The target is a bacterial protein containing a pyridoxamine 5'-phosphate oxidase N-terminal domain. Its site is formed largely by loops, with parts of strands and helices, and mixes aromatic, polar and charged side chains.

Target sequence: MTLDPQVDHRLRTEQNLWLATVRPNGTPHLVAIWFVWVAEKIYLCTGGDSVKVRNLTQNPQVSLALEDGTRPIVIEGLARPIDHPPAAVVDEFQRKYAWNIAGDDTYTQVIEIEPKRIRA

Starting minibinder, 91 residues: SRSEIERLARQVRGQTIIVDADAESDDDIEPPGLSQLRRATGLSASEVEAAARELARRRAGRGFVRLALSDLLEELLRRAREKRARERRAQ

Backbone model:
Amino acid sequence: MTLDPQVDHRLRTEQNLWLATVRPNGTPHLVAIWFVWVAEKIYLCTGGDSVKVRNLTQNPQVSLALEDGTRPIVIEGLARPIDHPPAAVVDEFQRKYAWNIAGDDTYTQVIEIEPKRIRA
Amino acid sequence: SRSEIERLARQVRGQTIIVDADAESDDDIEPPGLSQLRRATGLSASEVEAAARELARRRAGRGFVRLALSDLLEELLRRAREKRARERRAQ
């Protein structure tokens, strides 16, 4: 239950993570993406027609990893699309990336990922 | 405008994306937050994708490449200027 403060700091500051999803045929899909860490959940904002969104809609199991394999942080969790991100999520995307996700007409799908296991 | 471009350049300073130079993914490669780059340059999503992939190829040749968003903005501005010049010649 206790999150290492260094893990929390890296999740708030690091720019990219790798997101693994499962295709309908069972094969893995892996992409790098921007993310925010809010209220012990990961949030993504991406295209609603993307492969990653189709995959996680059919199979919500995802794995995430930060970039630095010499100091690994791996998160296993359940992803779901959401329509109305909390204001804190919108604010955190603005703080971290100078990106107003609420006004974006291209990347219209927010994904909420609830971590089930964080390994560091 | 020039002032809008300068503001955008400051906003993206320090930001990076990871791009697949081999262009094999059928997923979007346009990182979140590039919408303002598209709007400021007038380029389409596919044009931004092509620019990012080409820049990645020039930097590394193959594989995944970390790109500074400021470098991508410069490339997009170059492409936007060339596009406008072609359109003027065609008139």

Every structure and every effect on binding described here comes from computation, not experiment. Each round changes the best binder so far, called the incumbent.

## Round 1

Binder Asp26, which grazes target Val51, changes to Ile, and Asp28, salt-bridged to target Lys52, changes to Trp. Is this loop variant predicted to bind more strongly?

No, it is predicted to bind far more weakly, and it finds no reliable pose. Trading two acids for hydrophobic groups near a lysine may be the cause, though neither change is tested alone.

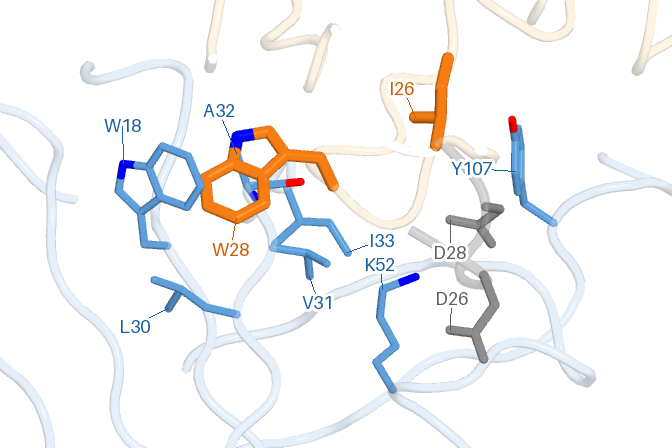
Asp26 to Ile and Asp28 to Trp, laid onto the earlier pose near target Trp18, Lys52 and Tyr107, with old side chains gray, new ones orange and target residues blue. These views use one predicted model apiece and draw its polar contacts as dashes; some don't hold up in repeat predictions, and the text doesn't count them.

## Round 2

In the same binder loop, Glu30 changes to Val and Pro32 to Met. The glutamate rests on target Tyr107, the proline on target Trp34 and Trp99. Is weaker binding predicted?

No, comparable binding is predicted, and the incumbent stays. The Val30 backbone hydrogen-bonds to target Tyr107, while Met32 keeps only Trp34. New contacts from binder Asp27 and Leu34 may offset that loss.

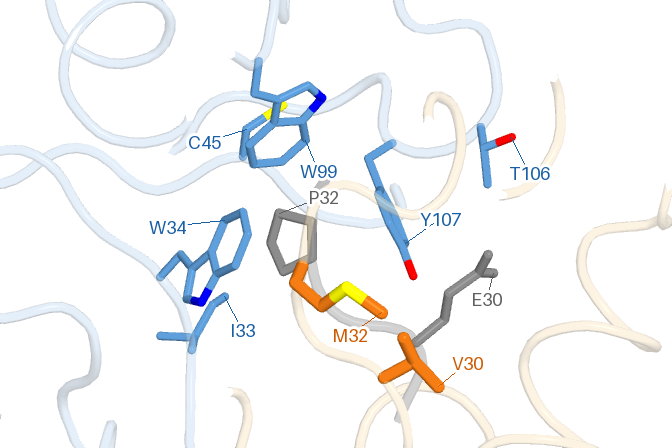
Glu30 to Val and Pro32 to Met, with target Trp34, Trp99 and Tyr107.

## Round 3

On the binder's strands, Ile18 lies against target Asn16, Trp18, Ala32 and Glu67, and Arg66 forms a salt bridge with that glutamate. Does changing Ile18 to Ala and Arg66 to Gln favour or disfavour binding?

It strongly disfavours predicted binding, leaving no credible pose. The pair removes hydrophobic bulk and a complementary charge from one patch, and either loss could be responsible.

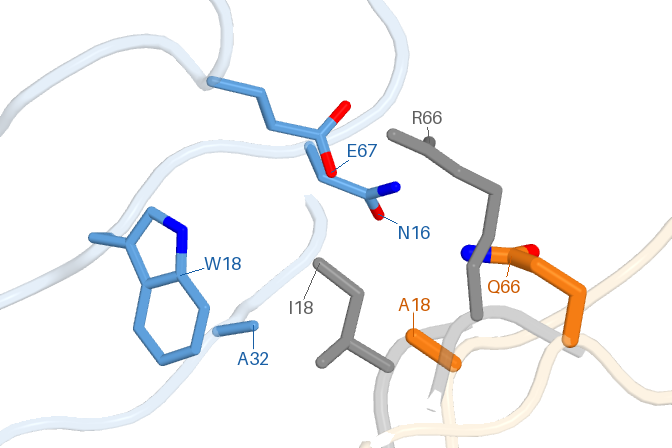
Ile18 to Ala and Arg66 to Gln, with target Asn16, Trp18, Ala32 and Glu67.

## Round 4

Binder Asp28, paired with target Lys52, changes to Lys, and Pro32, against target Trp34 and Trp99, changes to Asp. Is the modelled binding stronger or weaker?

Weaker, with an uncertain pose. Lysine facing lysine may cause repulsion, and a carboxylate is probably a poor substitute for proline between aromatic rings.

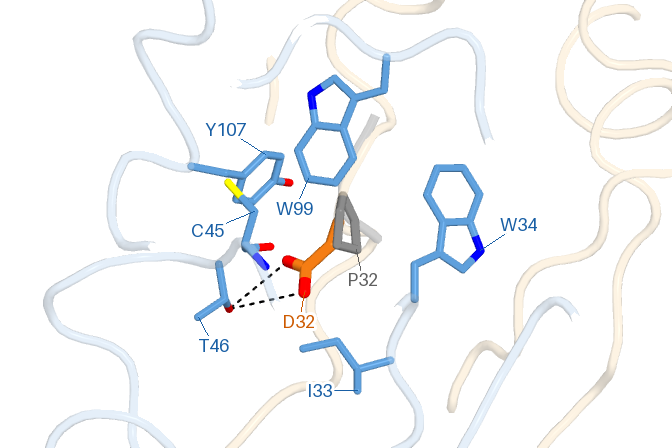
Pro32 to Asp, with target Trp34, Trp99 and Tyr107.

## Round 5

Binder Glu30, resting on target Tyr107, changes to Leu. What is the predicted consequence for binding?

None. Leu30 hydrogen-bonds to that tyrosine through its backbone, and binder Thr16 loses a backbone bond to target Asn16. The charge at position 30 seems dispensable in the starting design, which remains the incumbent.

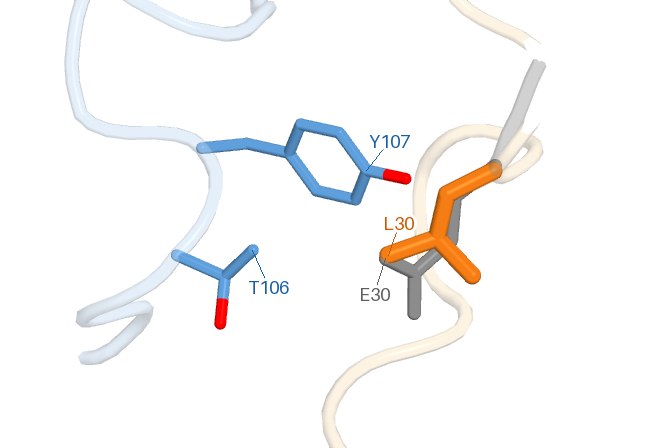
Glu30 to Leu, with target Thr106 and Tyr107.

## Round 6

Binder Gly33, a loop residue that skims target Trp34, Trp99 and Tyr107, changes to Ile. Phe64, on the binder's second strand against target Trp18, changes to Tyr. Is a stronger binder expected?

No, a weaker one, and it cannot be placed with confidence. Isoleucine branches close to the backbone and may strain the loop, but the tyrosine's added hydroxyl could also be at fault.

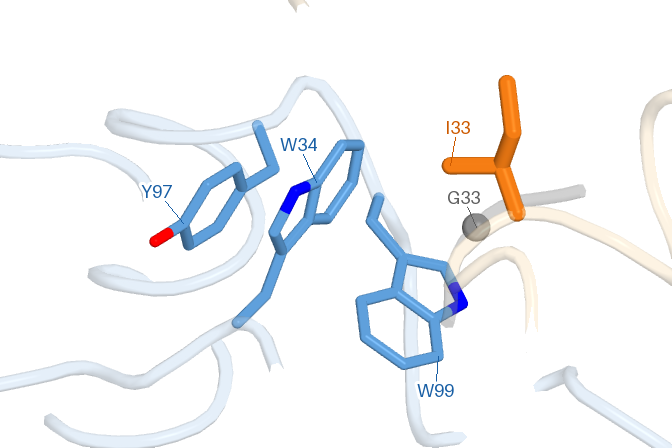
Gly33 to Ile, with target Trp34, Tyr97 and Trp99.

## Round 7

Binder Gly33, still only brushing those target aromatics, changes to Leu. Would the variant be expected to bind less well than the incumbent?

No, better binding is expected, and this becomes the incumbent. Leu33 settles on target Trp99, and binder Gly14 and Thr16 gain hydrogen bonds to target Gln15. The leucine probably covers aromatic surface that glycine leaves bare.

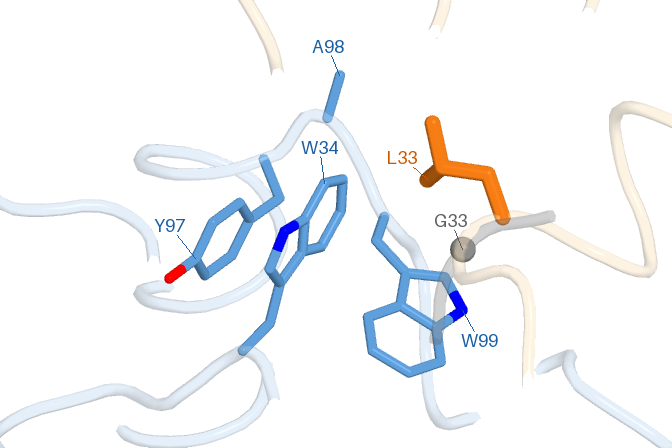
Gly33 to Leu, with target Trp34, Tyr97, Ala98 and Trp99.

## Round 8

In the new incumbent, binder Glu30 hydrogen-bonds to target Thr46 and the Gly47 backbone, forms a salt bridge with Lys52 and leans on Tyr107. Does Glu30 to Phe favour or disfavour binding?

It is predicted to disfavour binding heavily, and no dependable pose emerges. A phenyl ring cannot make those polar bonds. Val and Leu were probably tolerated earlier because the glutamate had not yet formed them.

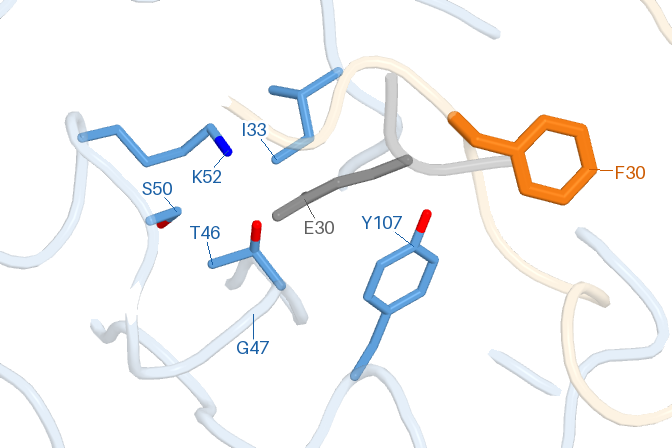
Glu30 to Phe, with target Thr46, Gly47, Lys52 and Tyr107.

## Round 9

Binder Ile29, in the loop, changes to Val, and Ala68, on the second strand, to Glu. Neither original residue touches the target consistently. Is the variant computed to be stronger or weaker?

Stronger, and both changes are carried forward. Neither new residue makes a lasting contact, although binder Ser35 gains a hydrogen bond to target Thr106. The contacts do not readily explain the gain.

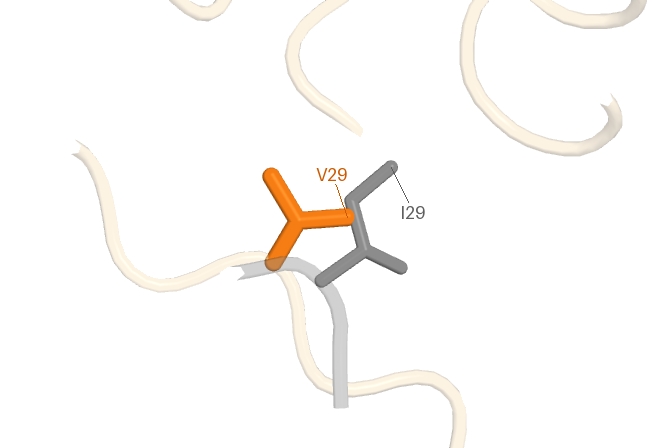
Ile29 to Val, with no target residue close enough to draw.

## Round 10

Binder Asp27, a loop residue now without a regular target partner, changes to Pro. Ser35, on the binder's second helix and hydrogen-bonded to target Asp105 and Thr106, changes to Asn. Which word describes the predicted effect?

Decline, and a steep one. Asn35 keeps both partners and Pro27 gains none, but binder Gly14 and Thr16 lose their bonds to target Gln15. The damage appears indirect, perhaps through proline constraining the loop.

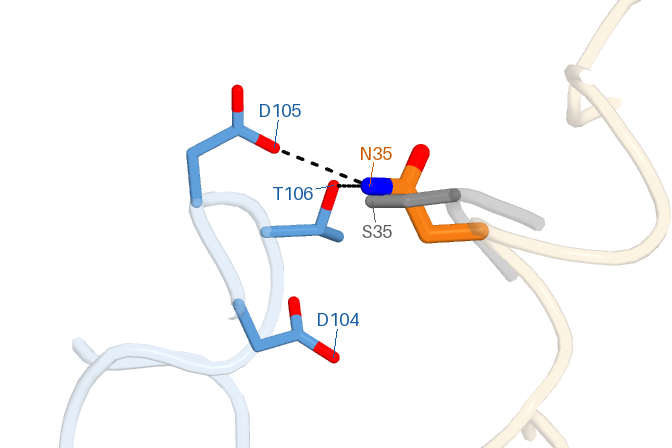
Ser35 to Asn, with target Asp104, Asp105 and Thr106.

## Round 11

Gln11, on the binder's first helix, touches target Ala98 and bonds to its backbone. Binder Glu30 holds target Thr46, Gly47 and Lys52. Does changing both to Met give a stronger predicted binder?

No, a much weaker one. Met11 loses steady contact, Met30 lies on target Trp34 instead, and hydrogen bonds to target Gln15 and Asp105 are lost elsewhere. Losing the glutamate's polar bonds plausibly contributes, as in round 8.

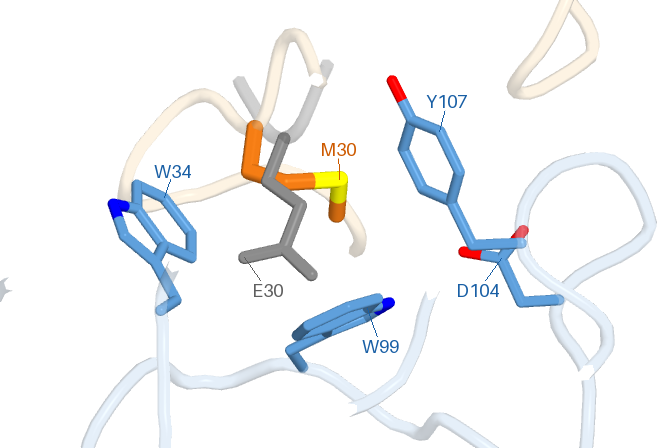
Glu30 to Met, with the old binder laid onto the new pose near target Trp34, Trp99 and Tyr107.

## Round 12

Thr16, on the binder's first strand, hydrogen-bonds through its backbone to target Gln15, Asn16 and Trp34, and through its side chain to the first two. Is weaker binding expected from Thr16 to Glu?

Yes, weaker binding is expected. Glu16 keeps the backbone bonds but loses the side-chain ones. Threonine's short hydroxyl, both donor and acceptor, probably fits here better than a long carboxylate.

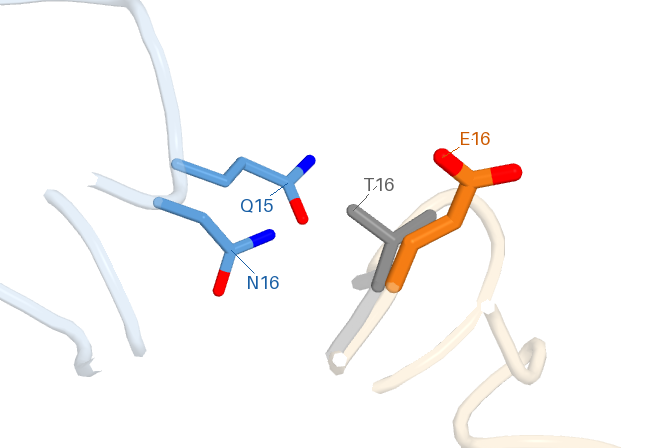
Thr16 to Glu, with target Gln15 and Asn16.

## Round 13

Binder Ile18, nestled among target Asn16, Trp18, Ala32 and Glu67, changes to Leu, and Pro32, on target Trp34, to Phe. Does this help or hinder modelled binding?

It hinders it greatly, and no trustworthy pose remains. Both replacements are hydrophobic, so shape or loop rigidity seems to matter at one or both positions.

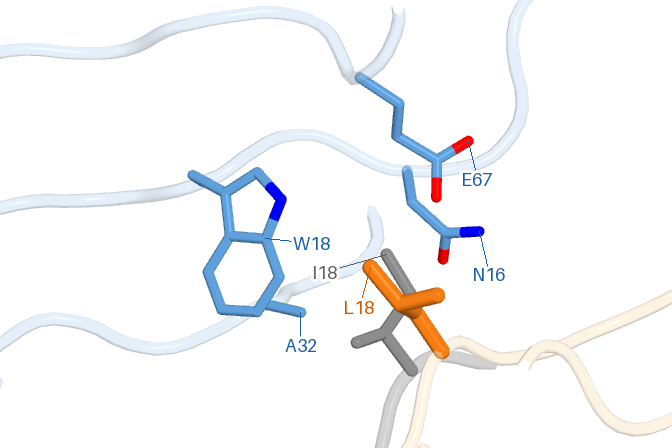
Ile18 to Leu, with target Asn16, Trp18, Ala32 and Glu67.

## Round 14

Binder Gln11, bonded to target Ala98, changes to Phe, and Glu30, bonded to target Thr46, Gly47 and Lys52, changes to Asn. Is binding expected to be stronger or weaker?

Far weaker. Phe11 lies on target Tyr97 and Ala98, but Asn30 only skims the target around Trp34. Binder Asp28 and Pro31 gain contacts while Gly14 and Gln15 lose some. Asparagine, shorter and neutral, probably cannot stand in for the glutamate, though Phe11 may share the blame.

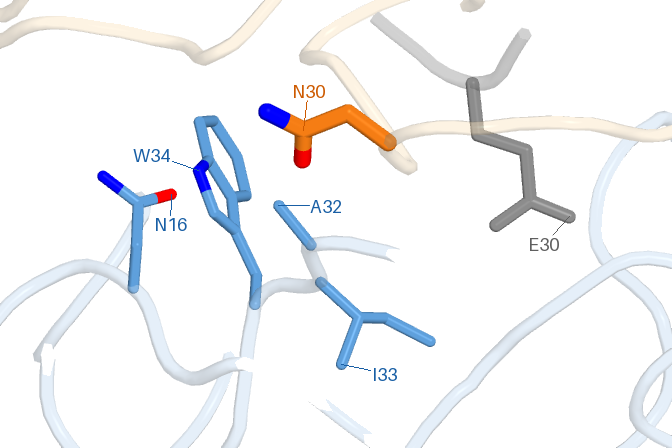
Glu30 to Asn, with the old binder laid onto the new pose near target Asn16, Ala32, Ile33 and Trp34.

## Round 15

The binder's own Gln15, in a loop, lies against target Trp34 and Tyr97 and bonds to the latter's backbone. What is predicted for Gln15 to Trp?

Decline, a large one, with no convincing pose. The bulky indole may not fit between the target's two rings.

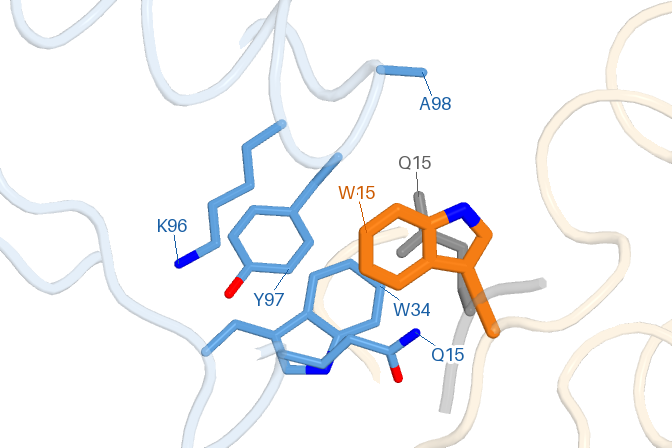
Binder Gln15 to Trp, with target Gln15, Trp34 and Tyr97.

## Round 16

Binder Leu33, covering target Trp34 and Trp99, changes to Ile. Leu69, on the binder's fourth helix against target Trp34, changes to Pro. Is this computed to be a stronger binder?

No, a far weaker one. Ile33 reaches only Trp34, Pro69 loses steady contact, and bonds to target Gln15 and Ala98 break, although binder Arg38 gains target Asp105 and Thr106. Poorer tryptophan coverage and a proline-disturbed helix are both plausible causes.

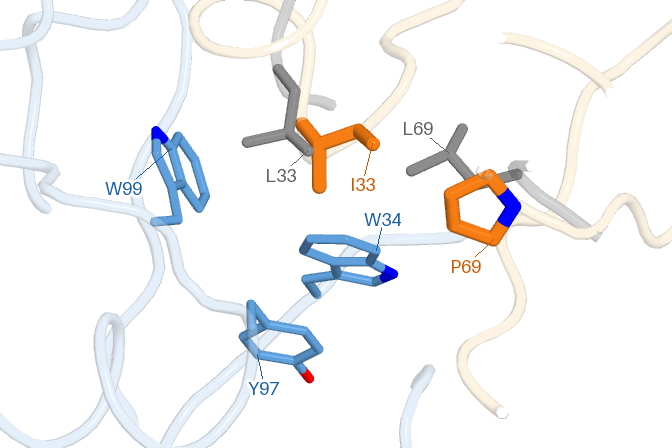
Leu33 to Ile and Leu69 to Pro, with target Trp34, Tyr97 and Trp99.

## Round 17

Binder Gln15, against target Trp34 and Tyr97, changes to Leu. Leu34, on the binder's second helix against target Thr106 and Tyr107, changes to Ala. Is weaker binding predicted for this pair?

No, better binding is predicted, and both changes enter the incumbent. Both positions keep their packing, the binder's Ala34 and Ser35 backbones bond to target Asp104, and its Pro31 and Pro32 settle on target Tyr107 and Trp99. Hydrogen bonds to target Tyr97, Ala98, Thr106 and Tyr107 are given up. Leucine may fit where tryptophan cannot, and alanine may let the helix approach, but their shares are unknown.

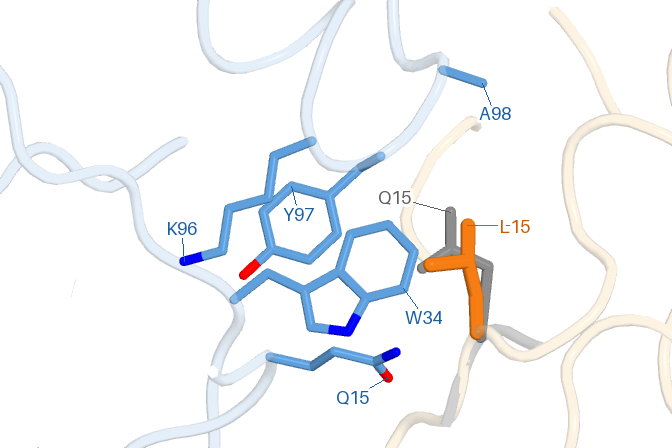
Binder Gln15 to Leu, with target Gln15, Trp34 and Tyr97.

## Round 18

Binder Thr16 still bonds to target Gln15, Asn16 and Trp34. Does Thr16 to Glu favour or disfavour binding in this new incumbent?

It disfavours predicted binding again. Glu16 retains only the backbone bonds, while binder Ile18 slips off target Glu67 and binder Gln36 off target Trp99. The missing hydroxyl remains the likely cause.

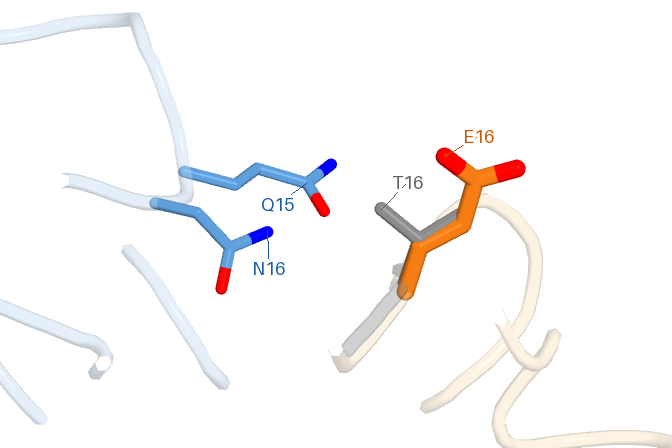
Thr16 to Glu, beside target Gln15 and Asn16.

## Round 19

Binder Thr16, with those same partners, changes to Glu, and so does Asp28, which now has no stable target contact. Is the pair predicted to be stronger or weaker than the incumbent?

Weaker. Glu16 again lacks the side-chain bonds, Glu28 merely grazes target His29 and Val31, and binder Pro31 leaves target Tyr107. The longer acid at position 28 apparently cannot make up for losing threonine.

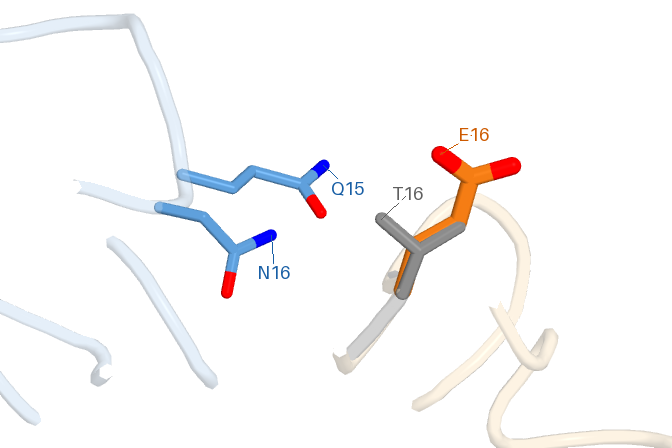
Thr16 to Glu, near target Gln15 and Asn16.

## The overall picture

Which design comes out best?

The round 17 design, with far better predicted binding than the start. It carries Gln15 to Leu, Ile29 to Val, Gly33 to Leu, Leu34 to Ala and Ala68 to Glu.

Its sequence: SRSEIERLARQVRGLTIIVDADAESDDDVEPPLASQLRRATGLSASEVEAAARELARRRAGRGFVRLELSDLLEELLRRAREKRARERRAQ

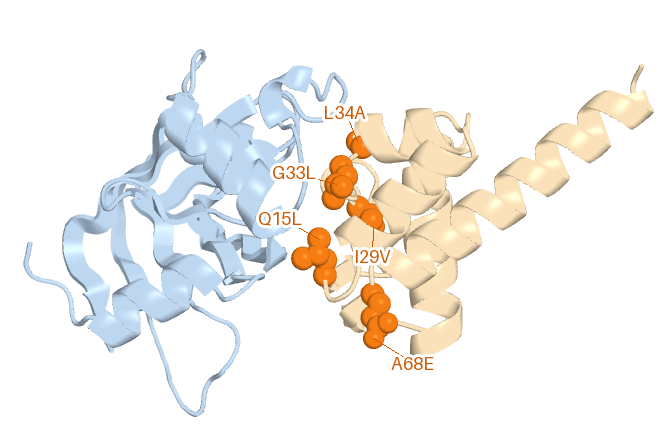
The final complex, with the target pale blue, the binder pale orange and side chains that differ from the start as orange spheres.

What does this target want from a binder?

The predictions favour moderately sized nonpolar side chains against target Trp34, Tyr97 and Trp99, supplied by binder Leu15, Ile17, Pro32, Leu33 and Leu69. Of these, only Leu33 shows a benefit in isolation. Binder Ile18 and Phe64 cover target Trp18, beside the salt bridge from binder Arg66 to target Glu67.

They also favour precise polar partners: threonine at binder position 16 for target Gln15 and Asn16, and glutamate at 30 once it engages target Thr46, Gly47 and Lys52. The binder's small Ala34 and Ser35, with Arg38, meet the target loop at Asp104 to Thr106.

In the binder, the predictions argue against Trp at 15, Glu at 16 and replacing an engaged Glu30. On the less certain evidence of paired changes, they also discourage altering Ile18, or placing Asp or Phe at 32, Ile at 33, or Pro at 27 or 69.